The target is thymidine kinase from Eubacteriales, an enzyme that phosphorylates thymidine. The site combines loops with parts of helices and strands, and mixes hydrophobic patches with charged side chains.

Target sequence: MGKIEIITGPMFAGKTTELMRRLERYTLAGNNVVLFKPHIDSRTETEIATTSVRQQFSIPVLVLHKPIGIEAAVVAIDEAQFFGEWILTYVQSLKDQGKTVIISGLDMDAHRRPFGFMGQLMAIADSVSKLTAVCRCGEDAVYTWLKNSLPQPKGNLILIGDSERYEPRCRKCYASKT

The starting design, a helical minibinder of 71 residues: SSYERRRRIVKEELRRLLEHILEELREDPGNDEDIRNVKAALKAADKMTIDQLQDAKEAFMMFRYEYRKRR

A model of the two together, with the target as the first chain:
Amino acid sequence: MGKIEIITGPMFAGKTTELMRRLERYTLAGNNVVLFKPHIDSRTETEIATTSVRQQFSIPVLVLHKPIGIEAAVVAIDEAQFFGEWILTYVQSLKDQGKTVIISGLDMDAHRRPFGFMGQLMAIADSVSKLTAVCRCGEDAVYTWLKNSLPQPKGNLILIGDSERYEPRCRKCYASKT
Amino acid sequence: SSYERRRRIVKEELRRLLEHILEELREDPGNDEDIRNVKAALKAADKMTIDQLQDAKEAFMMFRYEYRKRR
């Protein structure tokens, strides 16, 4: 019996960590698993490259450009907000084949707009886990907030670009715009 | 170790993303600060944990998505 599970939430909510946790449990339970990721380097004259990267930890990783046939019983899709509309039909097809499909992605962009086809994926899912991050005020953060500028490195501390451009915010802090 | 192999895979994915973002930023004027931040992330990647690498990758993918929309 096939099923679709979704892990979603803002940046910094630990979505990919939860996805990997579930995949490892399915692997320990004796299932063959695969992890699909979107193509991240197709900015120009892009040739579709299916890159098979095998993790020694028994979770093979493939860049997914289009629907493909797959043998694995458990199929994970990370960063699903970046796939086109075809992902909806593909995921349903995998479920119809009796597969477990686990999807991780951002529910909203940094402007609280639905991101890609995540809303439609949630609608066809059998379960949805909305994770939260921690707002700067300590409350549960449900939004990705875009800073107006990136701070410079201070002293010997090098700030990672993601932590300087985006932060997780609760509703109140998001509305403050500061 | 298997952690280190997984970490190196995620690190290489981030580095590839950052190099392509850098190329895009250099095509337009006014991106000096973003170029500095991408270069800083490239330098820092060797010391990032898997969680930090995945957070960085997600943030830079979001940055590229928004940059391409406003070009």
């Amino acid at each position: 019996m096939g099923k679709i599970e979704i892990i979603t939430g803002p940046m910094f909510a630990g979505k990919t960590t939860e996805l990997m946790r579930r995949l490892e449990r399915y692997t320990l339970a004796g299932n063959n698993v695969v992890l699909f990721k979107p193509h991240i380097d197709s900015r120009t004259e892009t040739e579709i490259a299916t890159t098979s990267v095998r993790q020694q930890f028994s979770i093979p990783v493939l860049v997914l450009h289009k629907p493909i046939g797959i043998e694995a019983a458990v199929v994970a899709i990370d960063e699903a907000q970046f796939f086109g509309e075809w992902i909806l039909t593909y995921v349903q097809s995998l479920k119809d084949q009796g597969k477990t499909v686990i999807i991780s992605g951002l529910d909203m962009d940094a402007h609280r707009r639905p991101f890609g086809f995540m809303g439609q994926l949630m609608a066809i899912a059998d379960s949805v886990s909305k994770l939260t991050a921690v707002c700067r005020c300590g409350e549960d953060a449900v939004y990705t907030w875009l800073k107006n500028s990136l701070p410079q490195p201070k002293g010997n501390l090098i700030l990672i670009g993601d932590s300087e451009r985006y932060e997780p915010r609760c509703r109140k802090c998001y509305a403050s715009k500061t | 170790s298997s952690y280190e192999r997984r970490r190196r895979i995620v690190k290489e994915e981030l580095r590839r993303l950052l190099e392509h973002i850098l190329e895009e930023l250099r095509e337009d004027p006014g991106n000096d600060e973003d170029i500095r931040n991408v270069k800083a992330a490239l330098k820092a990647a060797d010391k990032m944990t898997i969680d930090q690498l995945q957070d960085a990758k997600e943030a830079f993918m979001m940055f590229r998505y928004e940059y391409r929309k406003r070009r």

Nothing here is measured: all structures and effects on binding are model predictions. Each mutant is compared with the baseline, the best design up to that point.

## Mutant 1: His20Ile

What effect does His20Ile have on how well the binder recognises the target?

Result: Predicted recognition improves, and the mutation joins the baseline. In the binder's first helix, His20 only grazes target Asp41, whereas isoleucine rests against both Ile40 and Asp41. A branched hydrocarbon plausibly suits Ile40, although the binder also shifts, gaining contact with target Ile160 and losing a hydrogen bond to Tyr166.

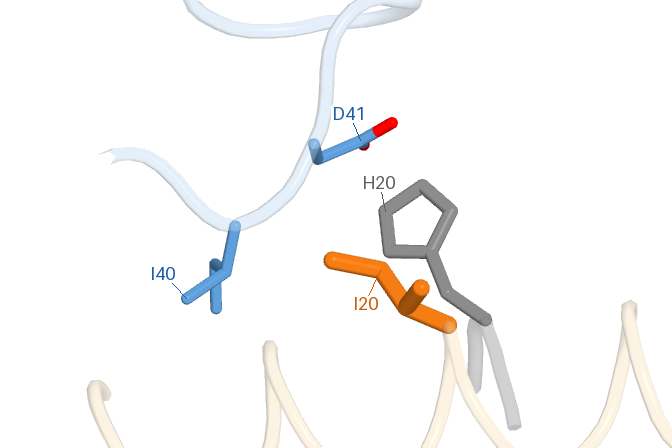
His20Ile beside target Ile40 and Asp41, with the old side chain gray, the new one orange and target residues blue. Dashes in these pictures mark polar contacts in a single prediction; the text follows the consensus of the predictions, so the two can differ.

## Mutant 2: Glu58Leu

How does Glu58Leu alter the way the binder recognises the target?

Result: Predicted recognition worsens sharply. Glu58, in the third helix, forms a salt bridge with target Lys15 and touches Met11 and Leu106. Leucine contacts Met11 and Phe82 but cannot pair with the lysine, and the binder moves. The bridge apparently outweighs any repulsion from nearby target Glu79.

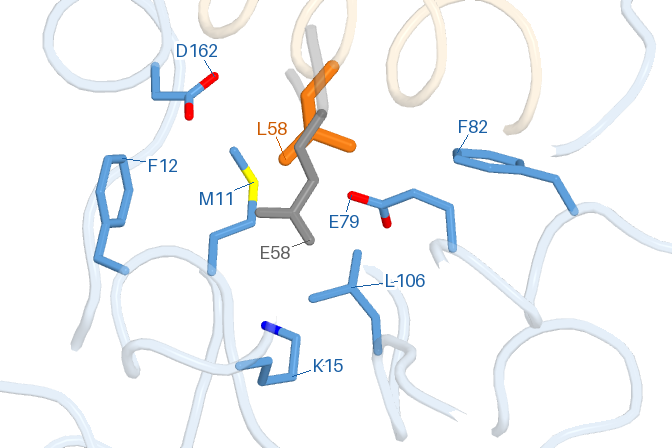
Glu58Leu with target Met11, Lys15, Glu79, Phe82 and Leu106.

## Mutant 3: Gln54Leu

Does the Gln54Leu mutant retain, exceed or fall short of the baseline's binding?

Result: It is predicted to exceed it and becomes the baseline. Both side chains lie against target Thr16 from the third helix, but leucine may better suit the threonine's methyl group. The binder also resettles, bringing its Asn37, Ala40 and Gln52 against target Leu150, Ile158 and Ile160, respectively.

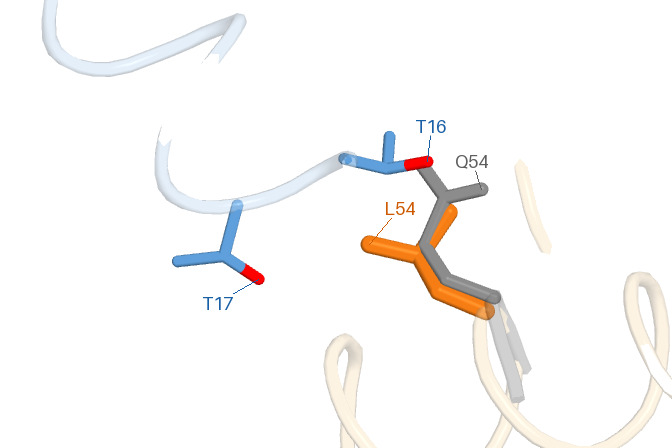
Gln54Leu beside target Thr16 and Thr17.

## Mutant 4: Ala59Arg

What does Ala59Arg do to recognition of the target?

Result: Predicted recognition suffers greatly. Ala59, in the third helix, sits against target Glu164. Arginine adds a salt bridge to that residue and reaches Phe12 and Tyr166, but the binder moves and loses contact with target Phe57, Ile160 and Ser163. The extra bulk seems to cost more than the bridge repays.

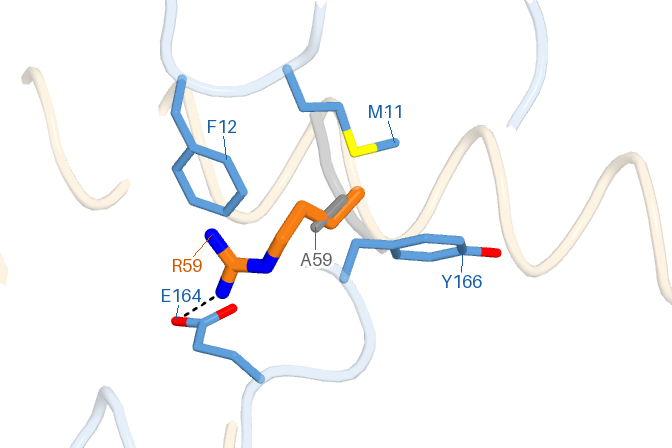
Ala59Arg among target Phe12, Glu164 and Tyr166.

## Mutant 5: Asn37Lys

How does the binder's recognition of the target change with Asn37Lys?

Result: It worsens in the model. From the second helix, Asn37 nestles against target Leu150 and Ser163, while lysine merely brushes Ile158 as the binder shifts. A long, charged chain probably fits this loop less well than a compact amide.

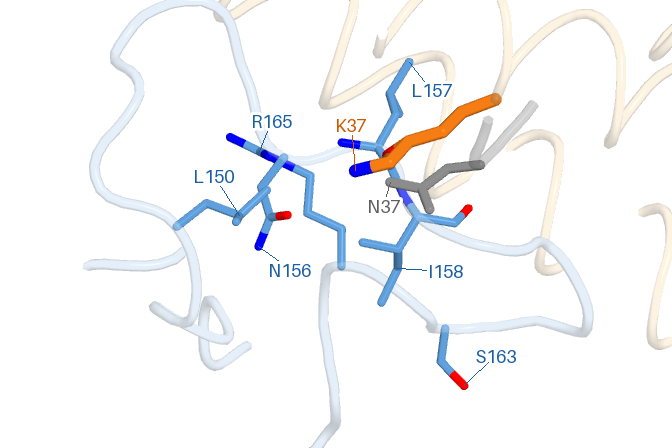
Asn37Lys near target Leu150, Ile158 and Ser163.

## Mutant 6: Ser2Met

Determine whether Ser2Met matches, exceeds or falls short of the baseline's binding.

Result: It exceeds it in the prediction and is carried forward. At the start of the first helix, Ser2 has no lasting contact with the target. Methionine reaches target Gln56, so its length likely extends the interface.

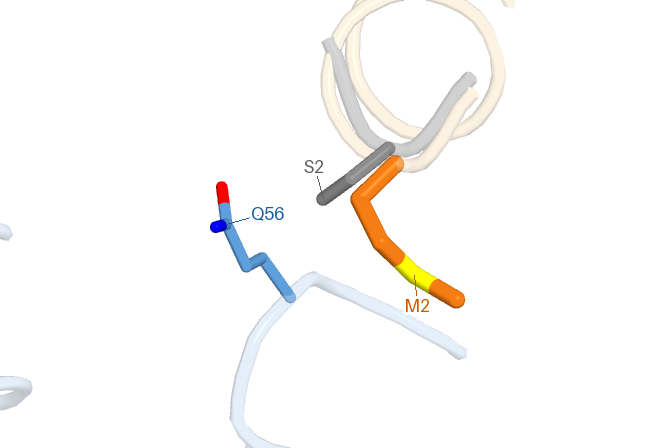
Ser2Met beside target Gln56.

## Mutant 7: Glu58Lys

What is the effect of Glu58Lys on recognition?

Result: Predicted recognition suffers severely. In this baseline, Glu58 bridges to target Lys15, touches Met11 and hydrogen-bonds to the Phe12 backbone. The mutant yields no reliable placement, so its contacts are unknown. Reversing the charge would presumably turn attraction to Lys15 into repulsion.

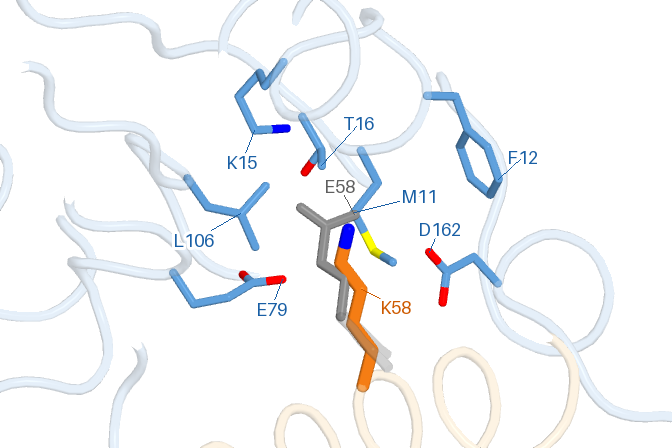
Glu58Lys with target Met11, Phe12, Lys15 and Glu79.

## Mutant 8: Ala59Leu

How does Ala59Leu alter recognition of the target?

Result: Predicted recognition is far worse. Alanine now lies against target Phe12 and Glu164, whereas leucine meets Tyr166 instead. The binder shifts, and its Asn37 leaves target Leu150 and Ser163. Since leucine is uncharged, size looks like the problem it shares with arginine.

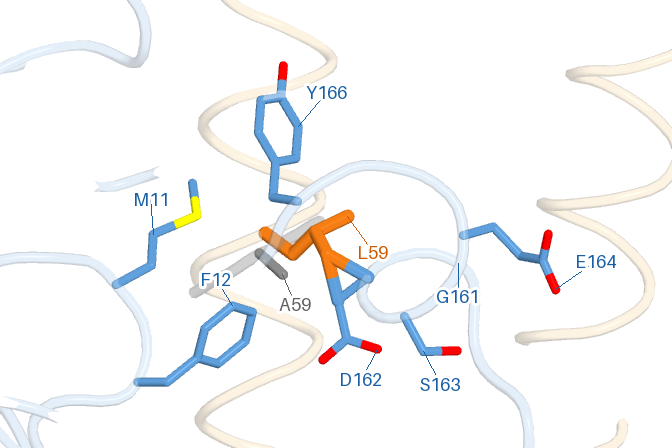
Ala59Leu among target Phe12, Glu164 and Tyr166.

## Mutant 9: Gln52Arg

Does Gln52Arg bind as well as the baseline, better or worse?

Result: Predicted binding falls short. Gln52, early in the third helix, leans on target Ile160. Arginine only skims Asp162, forming no salt bridge, and binder Asn37 loses its contacts as the binder moves. A neutral side chain may be the better neighbour for this hydrophobic loop residue.

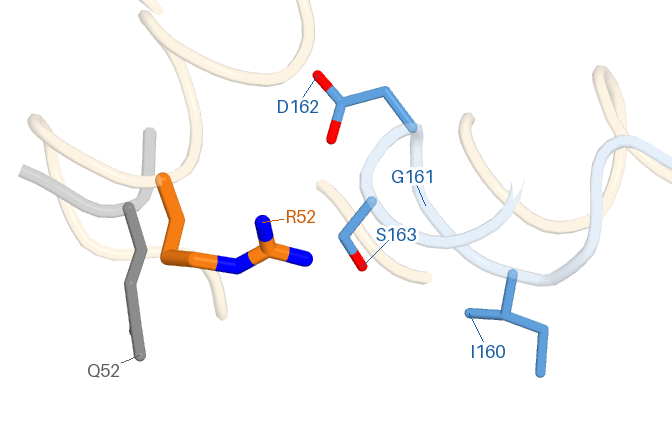
Gln52Arg near target Ile160 and Asp162.

## Mutant 10: Tyr65Gln

What effect does Tyr65Gln have on recognition?

Result: Predicted recognition suffers greatly. Late in the third helix, Tyr65 lies against target Phe82 and Phe115. Glutamine touches both too, but probably cannot replace a broad aromatic face against these rings. The binder also shifts, detaching its Asn37.

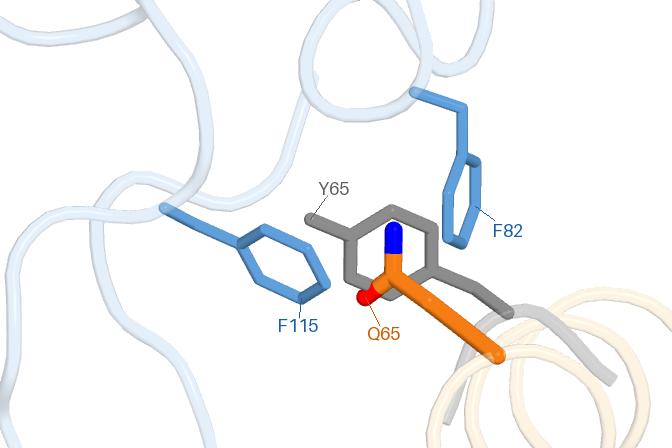
Tyr65Gln beside target Phe82 and Phe115.

## Mutant 11: Asn37Asp

How does Asn37Asp change the way the binder recognises the target?

Result: Recognition is predicted to worsen. Asn37 touches target Leu150 and Ser163 and, in this baseline, hydrogen-bonds to the Ser163 backbone. Aspartate trades these for a salt bridge with target Arg165, and contacts with Ile158 and Ile160 disappear. Its shape is similar, so the missing amide donor or added charge likely matters.

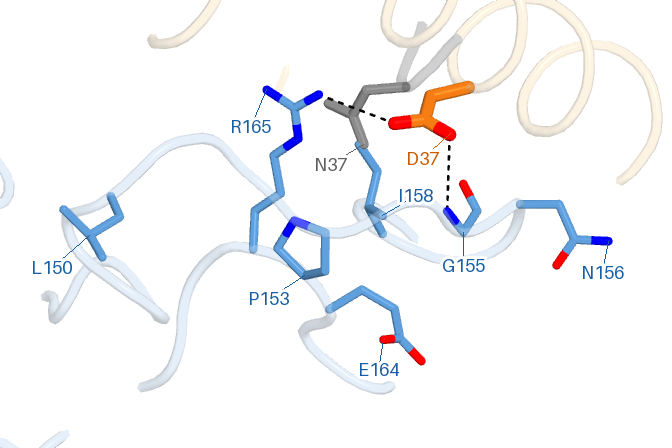
Asn37Asp near target Leu150 and Arg165.

## Mutant 12: Glu58Ser

Determine whether Glu58Ser retains, exceeds or falls short of the baseline's binding.

Result: It falls far short in the model. Serine scarcely reaches target Met11 and Glu79, giving up both the Lys15 salt bridge and the Phe12 backbone hydrogen bond. Polarity alone seems insufficient without glutamate's reach and charge.

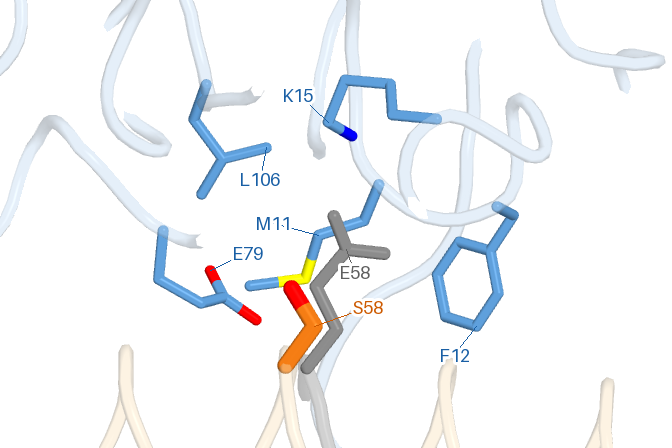
Glu58Ser with target Met11, Phe12, Lys15 and Glu79.

## Mutant 13: Ala44Arg

What does Ala44Arg do to recognition of the target?

Result: Predicted recognition looks essentially the same, and the baseline stays. Ala44, in the second helix, just grazes target Ile158. Arginine lies along Ile160 and hydrogen-bonds to its backbone, but the binder shifts and its Asn37 loses its contacts. Gains and losses may cancel.

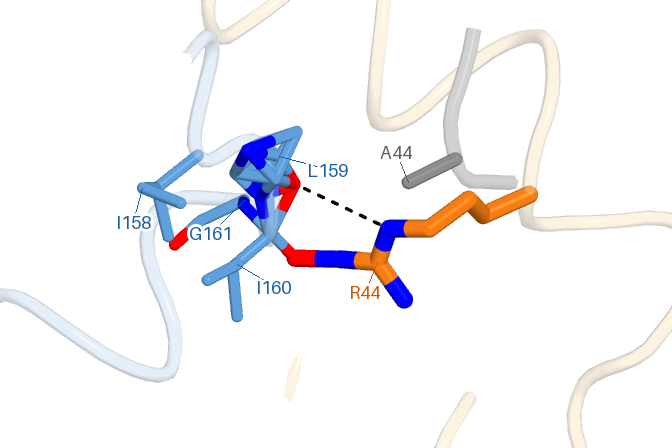
Ala44Arg beside target Ile158 and Ile160.

## Mutant 14: Asp34Trp

How does Asp34Trp alter recognition?

Result: Predicted recognition worsens sharply. Asp34, in the second helix, forms a salt bridge with target Arg165. Tryptophan finds no stable partner, and nearby binder Asn37 detaches. Losing the charge pair is a likely cause, though bulk may contribute.

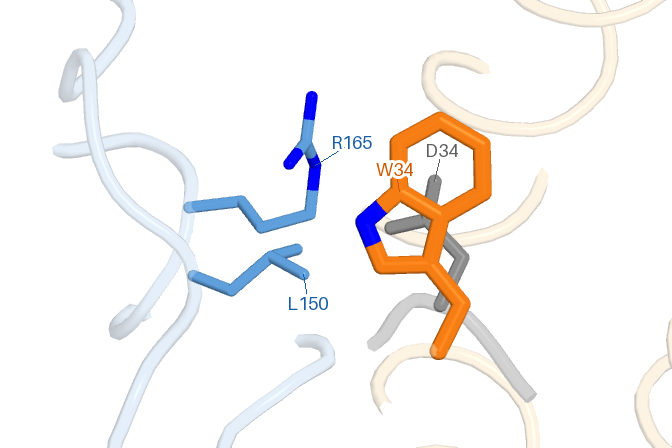
Asp34Trp near target Leu150 and Arg165.

## Mutant 15: Ala59Ile

Does Ala59Ile retain, exceed or fall short of the baseline's binding?

Result: It is predicted to fall far short. Isoleucine keeps alanine's contacts with target Phe12 and Glu164 and adds Tyr166, yet the binder moves and its Asn37 comes away. As with arginine and leucine, the space appears too tight.

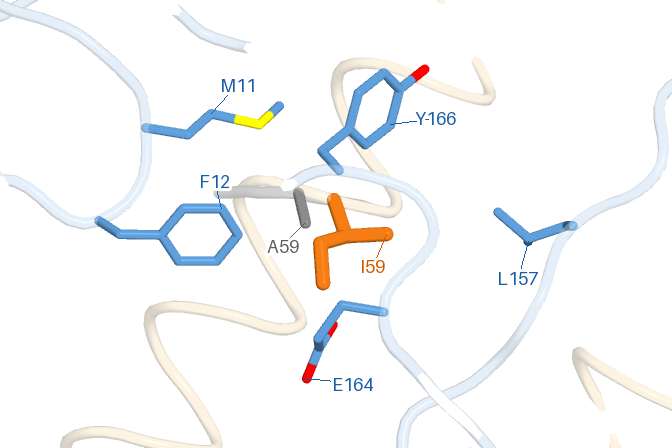
Ala59Ile among target Phe12, Glu164 and Tyr166.

## Mutant 16: Asn37Ala

What is the effect of Asn37Ala on recognition?

Result: Predicted recognition suffers greatly. Alanine gives up asparagine's hold on target Leu150 and Ser163, including the backbone hydrogen bond, and only brushes Ile158. Binder Ala40 also leaves target Ile158, while Met48 and Gln52 leave Ile160, suggesting that the amide helps seat this whole region.

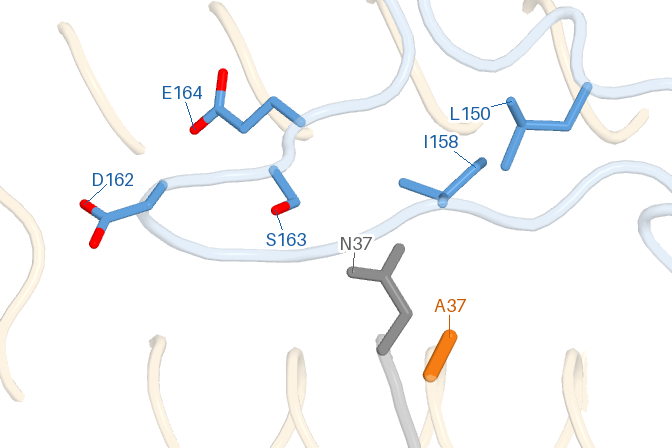
Asn37Ala near target Leu150, Ile158 and Ser163.

## The best design and its lessons

The best design is Ser2Met/His20Ile/Gln54Leu. It is predicted to bind far better than the starting design, with a confidently modelled interface.

Final sequence: SMYERRRRIVKEELRRLLEIILEELREDPGNDEDIRNVKAALKAADKMTIDQLLDAKEAFMMFRYEYRKRR

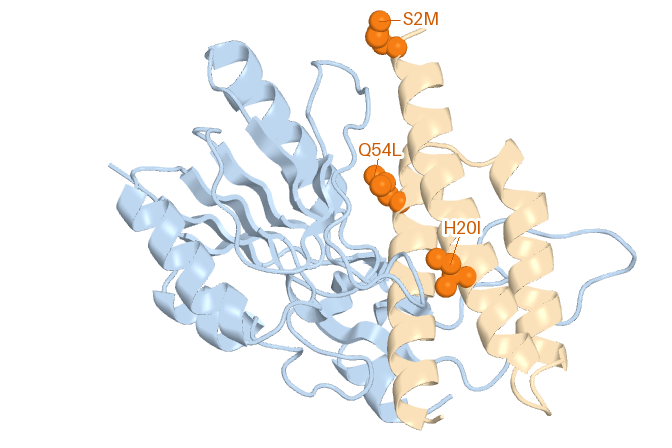
The final complex, with the target pale blue, the binder pale orange and the Ser2Met/His20Ile/Gln54Leu side chains as orange spheres.

The predictions favor a binder with glutamate at position 58 for target Lys15 and the Phe12 backbone, aspartate at 34 for target Arg165, and an aromatic ring at 65 against target Phe82 and Phe115. They also favor small alanine at 59 and neutral amides at 37 and 52, facing target Ser163 and Ile160. Hydrophobic side chains suit binder positions 2, 20 and 54, beside target Gln56, Asp41 and Thr16, while position 44 tolerates arginine.

The predictions argue against removing either tested acid, enlarging position 59, shrinking or charging position 37, and placing arginine at 52 or glutamine at 65. Even a new salt bridge can come with weaker predicted binding when other contacts are displaced.